User: The target is the PRC barrel domain of ribosome maturation factor RimM from Legionella pneumophila. Where does this nanobody sit on it?

Target: PGEYYWYQLIGMSVINSKGDLFGKVVEIMPTGSNDVLVVEGEKRHLIPYLPGQFVINIDESQQVITVDWDMNF

Starting nanobody: QVQLQESGGGLVQPGGSLRLSCAASGSTYIGIAWGWYRQTPGNQRELVATITSGGITYYADSLKGRFTISRENAENTVYLQMNSLKPEDTAIYYCKYLYSSPSRPSGYYWGQGTQVTVSS

Expert: It covers strands and loops around target residues 13–24 and 57–66. All structures and binding effects here are computed predictions, plausible but unmeasured. Numbering is sequential along each chain, and residues are the binder's unless marked as the target's.

User: Up, down, or flat: how do I30→N and Y58→W affect binding?

Expert: Down, by prediction. Originally, I30 in CDR1 grazes target Q62, and Y58 in CDR2 rests against target S17 and K18. The variant has no reliable pose to explain the loss, and the start remains the baseline, our best so far.

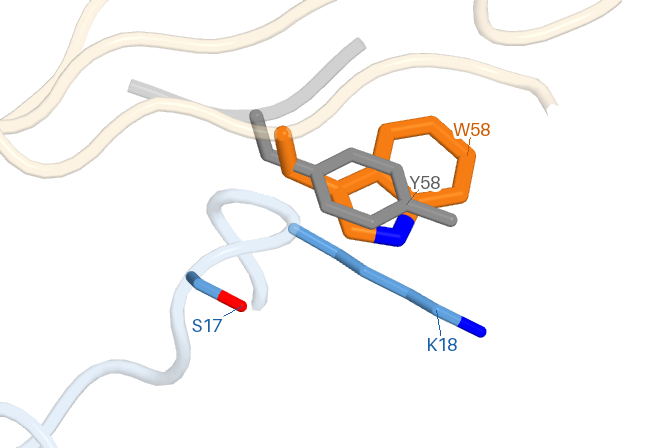
Y58→W beside target S17 and K18, with the old side chain gray, the new one orange and target residues blue. Only one of the repeated predictions is pictured each time, with dashes for its possible hydrogen bonds; some don't hold up in repeat predictions, and the text doesn't count them.

User: What do L98→I and P102→A do to the strength of the complex?

Expert: They are predicted to weaken it. In CDR3, L98 lies against target I15, G19 and L21, while P102 skims target K24. Isoleucine's earlier branching may fit poorly, but the variant's placement is uncertain and neither replacement is tested alone.

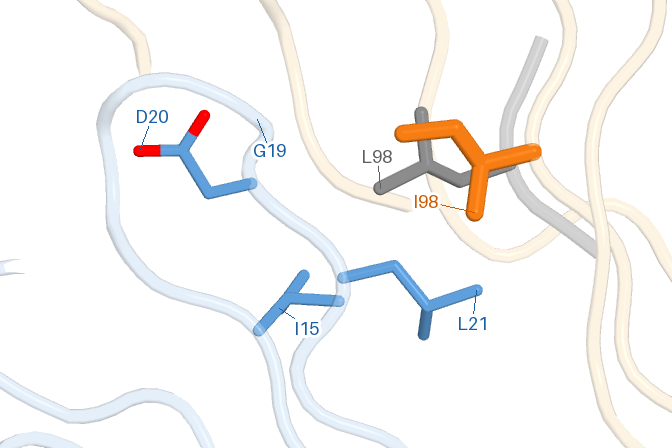
L98→I with target I15, G19, D20 and L21.

User: What happens to binding with A33→M and S106→D?

Expert: It is predicted to rise sharply, and both enter the baseline. Where A33 hardly reaches target I15, methionine settles against target I15, S17 and G19. D106 keeps serine's contacts with target S13 and L21 and adds a salt bridge to target K24. Better filling and charge pairing may both contribute. Elsewhere, S53 and S100 gain hydrogen bonds, while T52, I56 and Y58 lose some packing.

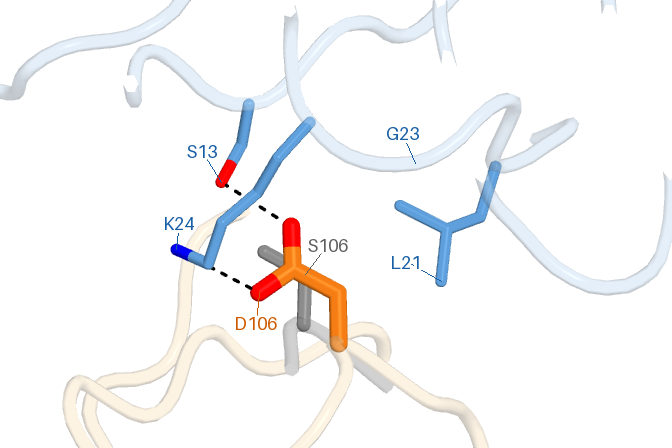
S106→D with target S13, L21, G23 and K24.

User: Are M33→L and G107→Y likely to make the binder stickier?

Expert: No, it is expected to be far less sticky. Leucine may lack methionine's reach across target I15, S17 and G19, or tyrosine may crowd target L21, which G107 brushes. No dependable pose distinguishes these possibilities.

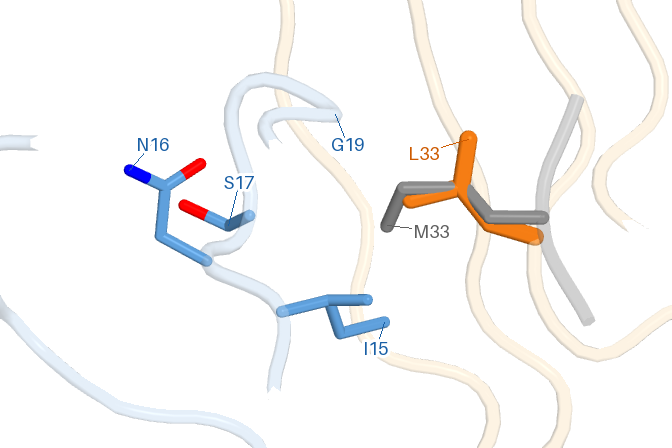
M33→L with target I15, S17 and G19.

User: Up, down, or flat for Y58→F with D106→V?

Expert: Far down in the prediction, with no trustworthy pose. Phenylalanine keeps the ring that meets target S17, but valine's side chain cannot reproduce aspartate's hydrogen bond to target S13 or salt bridge to target K24.

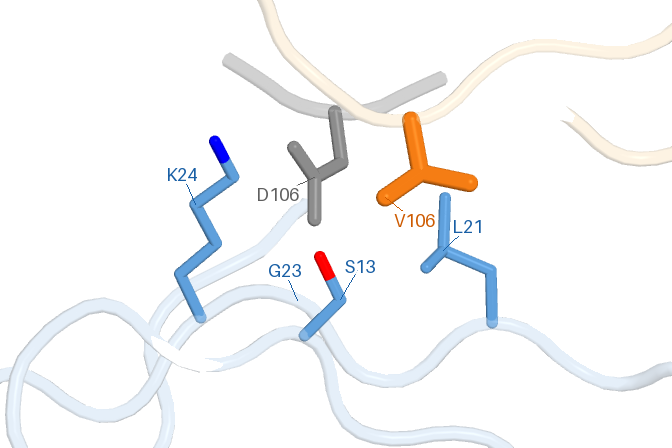
D106→V with target S13, L21 and K24.

User: What does I30→R do to the complex?

Expert: It is predicted to strengthen it, so R30 joins the baseline. Isoleucine has no steady contact here, whereas arginine hydrogen-bonds to the backbone of target Q62. Its length and polar tip probably bring that loop within reach.

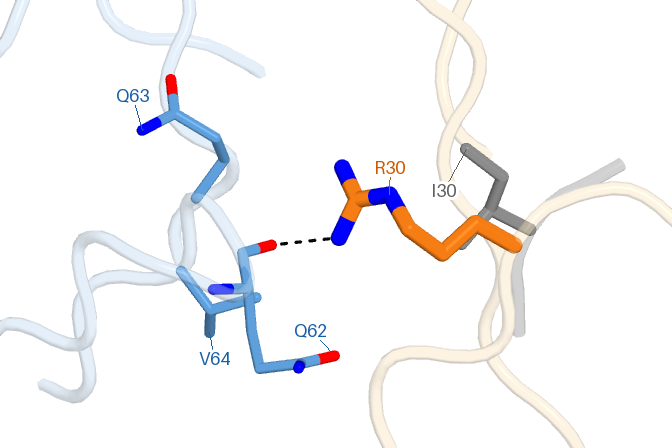
I30→R with target Q62, Q63 and V64.

User: What happens with S53→A and S101→Q?

Expert: Predicted binding goes up, and both carry forward. A53 still nestles against target Q62 but loses serine's hydrogen bond. Q101 retains a backbone hydrogen bond to target K24, and R104's backbone gains one as S100 loses its bond to that lysine. These exchanges do not clearly explain the gain.

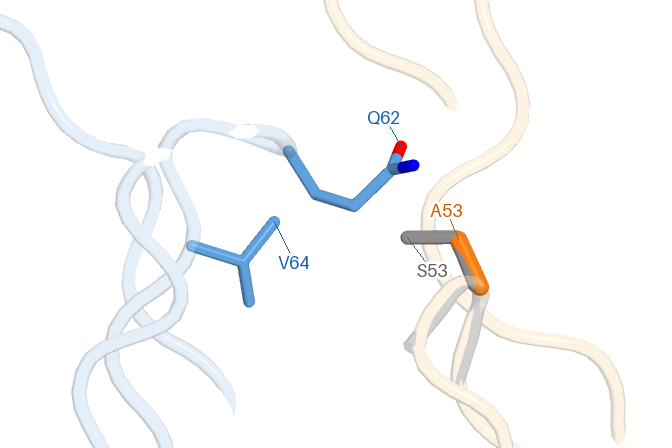
S53→A with target Q62 and V64.

User: Are M33→F and S100→E likely to make it stickier?

Expert: No, the prediction is much less sticky, without a settled pose. A rigid ring may not fit where methionine meets target I15, S17 and G19, and glutamate may be too long to preserve serine's hydrogen bond to target S13.

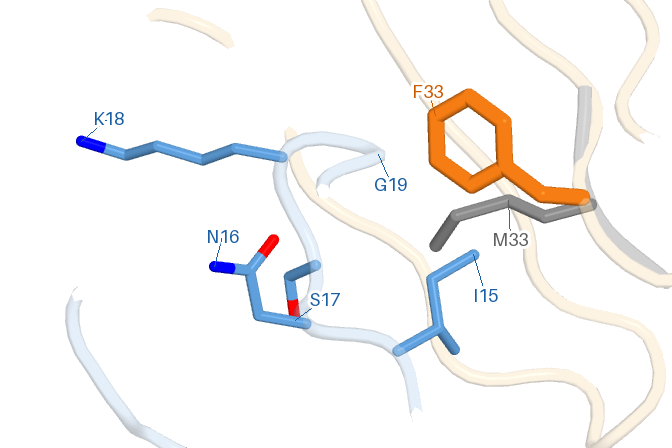
M33→F with target I15, S17 and G19.

User: Up, down, or flat for I56→Y?

Expert: Flat, as modelled, so the baseline stands. Isoleucine leans on target N57, while tyrosine only grazes target S17 and the target's own I56. That packing may therefore contribute little.

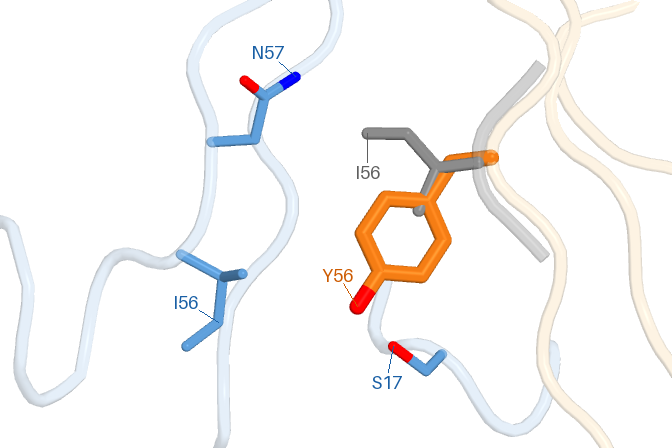
Binder I56→Y with target S17, I56 and N57.

User: What do M33→H and Y58→N do to the complex?

Expert: They greatly weaken it in the prediction. Histidine keeps contact with target I15 but loses target S17 and G19, and T50 no longer rests on target K18. N58 adds a hydrogen bond to the backbone of target S17, apparently too little compensation.

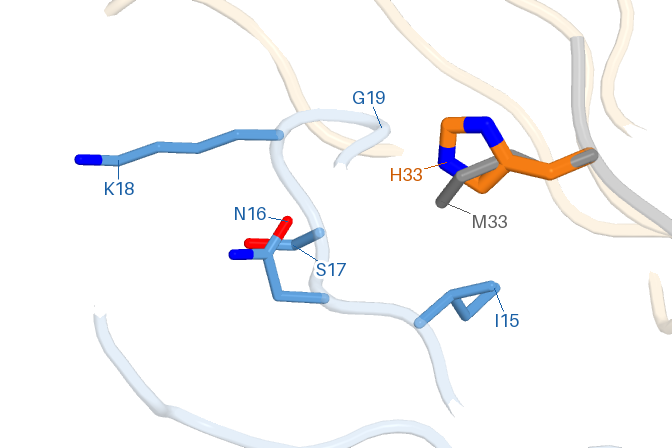
M33→H with target I15, S17, K18 and G19.

User: What happens with S100→P and R104→I?

Expert: Binding is expected to fall steeply. In the baseline, S100 hydrogen-bonds to target S13, and R104's backbone to target K24. Proline removes the hydroxyl, and either replacement could reshape CDR3, but the variant cannot be placed reliably.

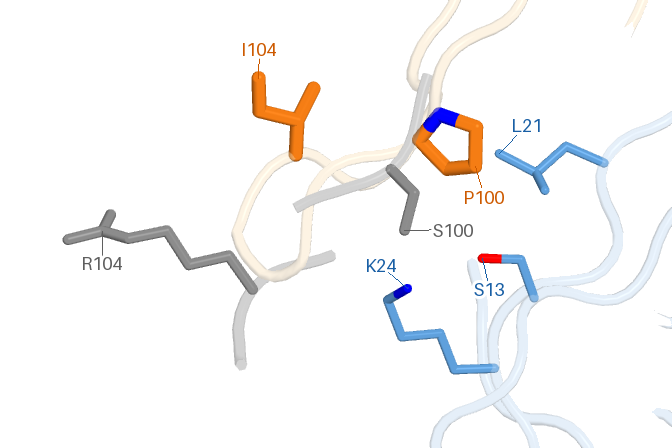
S100→P and R104→I with target S13, L21 and K24.

User: Are G31→N and G107→F likely to make it stickier?

Expert: No, it is modelled as less sticky. G31 has no steady contact, and asparagine merely brushes target Q62. Phenylalanine, like glycine, only skims target L21. S100 even regains its hydrogen bond to target K24, so the contacts leave this loss unexplained.

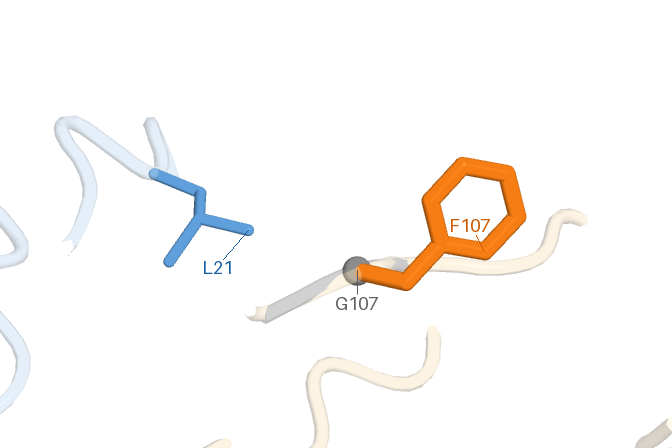
G107→F with target L21.

User: Up, down, or flat for D106→P?

Expert: Far down, by prediction. Proline lies against target L21, G23 and K24 but forfeits the hydrogen bond to target S13 and the salt bridge to target K24. This round isolates position 106 and suggests packing cannot replace those polar bonds, though proline's rigidity may also matter.

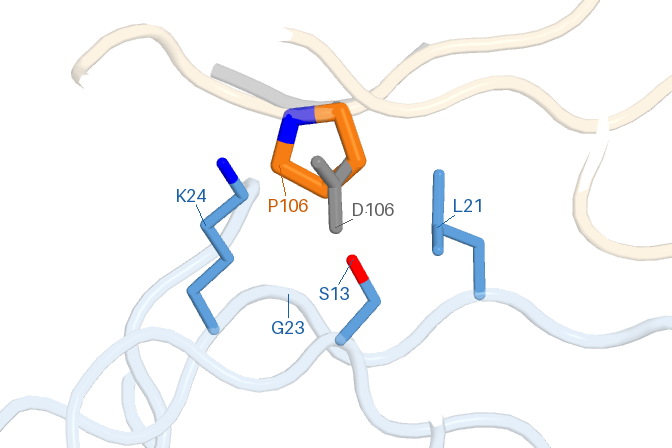
D106→P with target S13, L21, G23 and K24.

User: What does Y58→F alone do to the complex?

Expert: Nothing notable is predicted, so Y58 stays. Phenylalanine still meets target S17 and also reaches target T66. The hydroxyl seems dispensable, which points to D106→V as the likelier cause of the loss in their shared round.

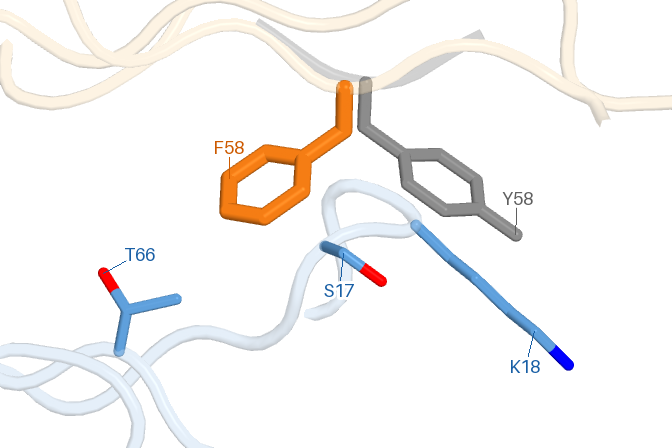
Y58→F with target S17, K18 and T66.

User: What happens with Y58→L and D106→L?

Expert: Computed binding drops heavily, and the pose is uncertain. Position 58 loses its ring beside target S17. At 106, leucine resembles aspartate in shape but lacks the carboxylate that suits target S13 and K24, a plausible source of the loss.

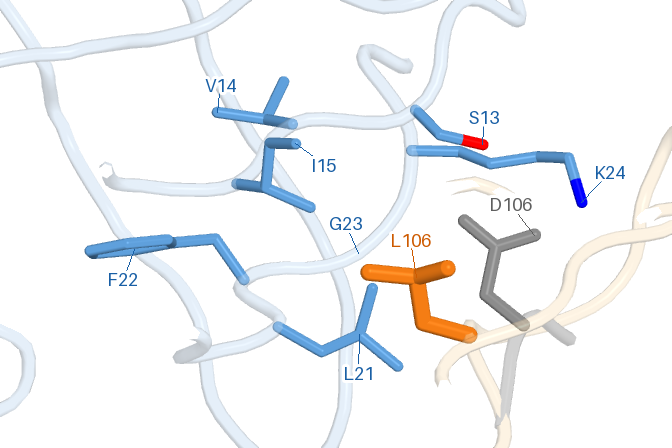
D106→L, overlaid on the baseline's pose, with target S13, L21 and K24.

User: Are I32→L and D106→P likely to make it stickier?

Expert: No, far less sticky is the prediction. L32 keeps isoleucine's contact with target V64 and adds target S13, while R30 trades its hydrogen bond to target Q62 for packing. Proline again loses aspartate's polar bonds, which could account for the drop.

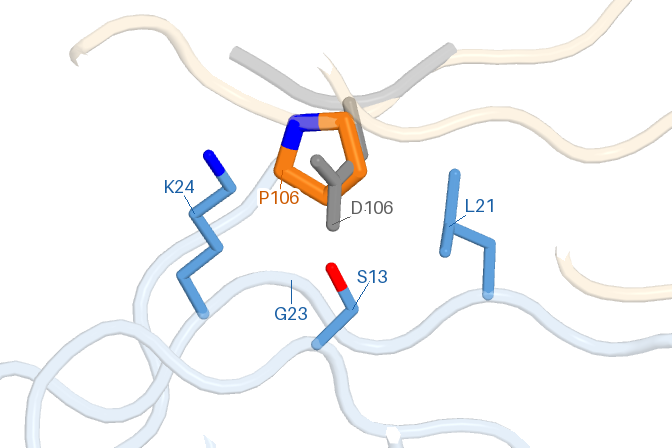
D106→P with target S13, L21, G23 and K24.

User: Up, down, or flat for Q101→D with P105→Q?

Expert: Flat, as computed, so neither is kept. D101 preserves the bond to target K24, probably because it runs through the binder's backbone. P105 grazes that lysine, whereas glutamine hydrogen-bonds to the backbone of target G41, without evident net benefit.

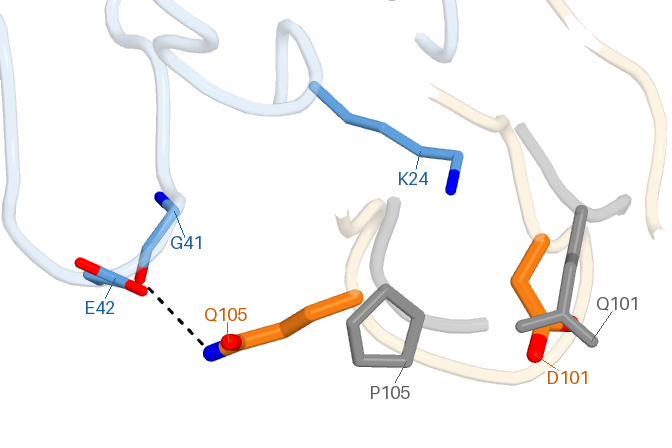
Q101→D and P105→Q with target K24, G41 and E42.

User: Which design is best overall?

Expert: The one carrying I30→R, A33→M, S53→A, S101→Q and S106→D. It is predicted to bind far better than the start, with a confidently modelled interface.

Its sequence: QVQLQESGGGLVQPGGSLRLSCAASGSTYRGIMWGWYRQTPGNQRELVATITAGGITYYADSLKGRFTISRENAENTVYLQMNSLKPEDTAIYYCKYLYSQPSRPDGYYWGQGTQVTVSS

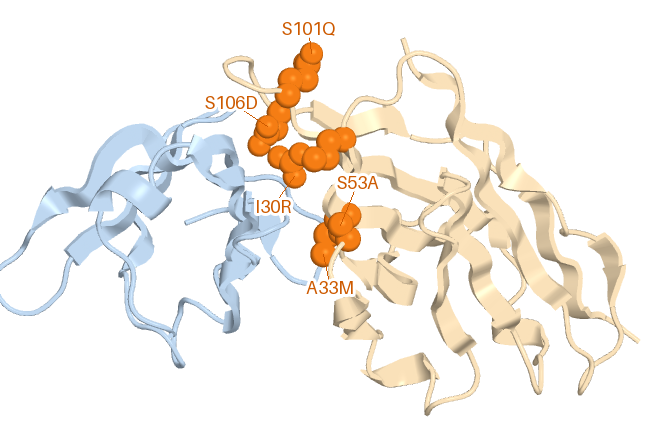
The final complex, with the target pale blue, the binder pale orange and side chains that differ from the start as orange spheres.

User: What does this target want from a binder?

Expert: The predictions favor aspartate at 106, pairing with target S13 and K24, and a long hydrogen-bond donor, arginine, at 30 for the backbone of target Q62. They also favor flexible methionine at 33 across target I15, S17 and G19, and A53 together with Q101, though these are only tested in paired replacements.

Around them, Y37, T50 and K96 hydrogen-bond to the backbone of the target's 17–19 loop. Hydrophobic I32 and L98 cover target V64 and L21, S100 bonds to target S13, and the CDR3 backbone holds target K24. Position 56 tolerates tyrosine, and 58 phenylalanine.

The predictions argue most clearly against nonpolar residues at 106. On the weaker evidence of paired replacements, they also discourage branched or ring-bearing side chains at 33, giving up serine at 100, and aromatic bulk at 107.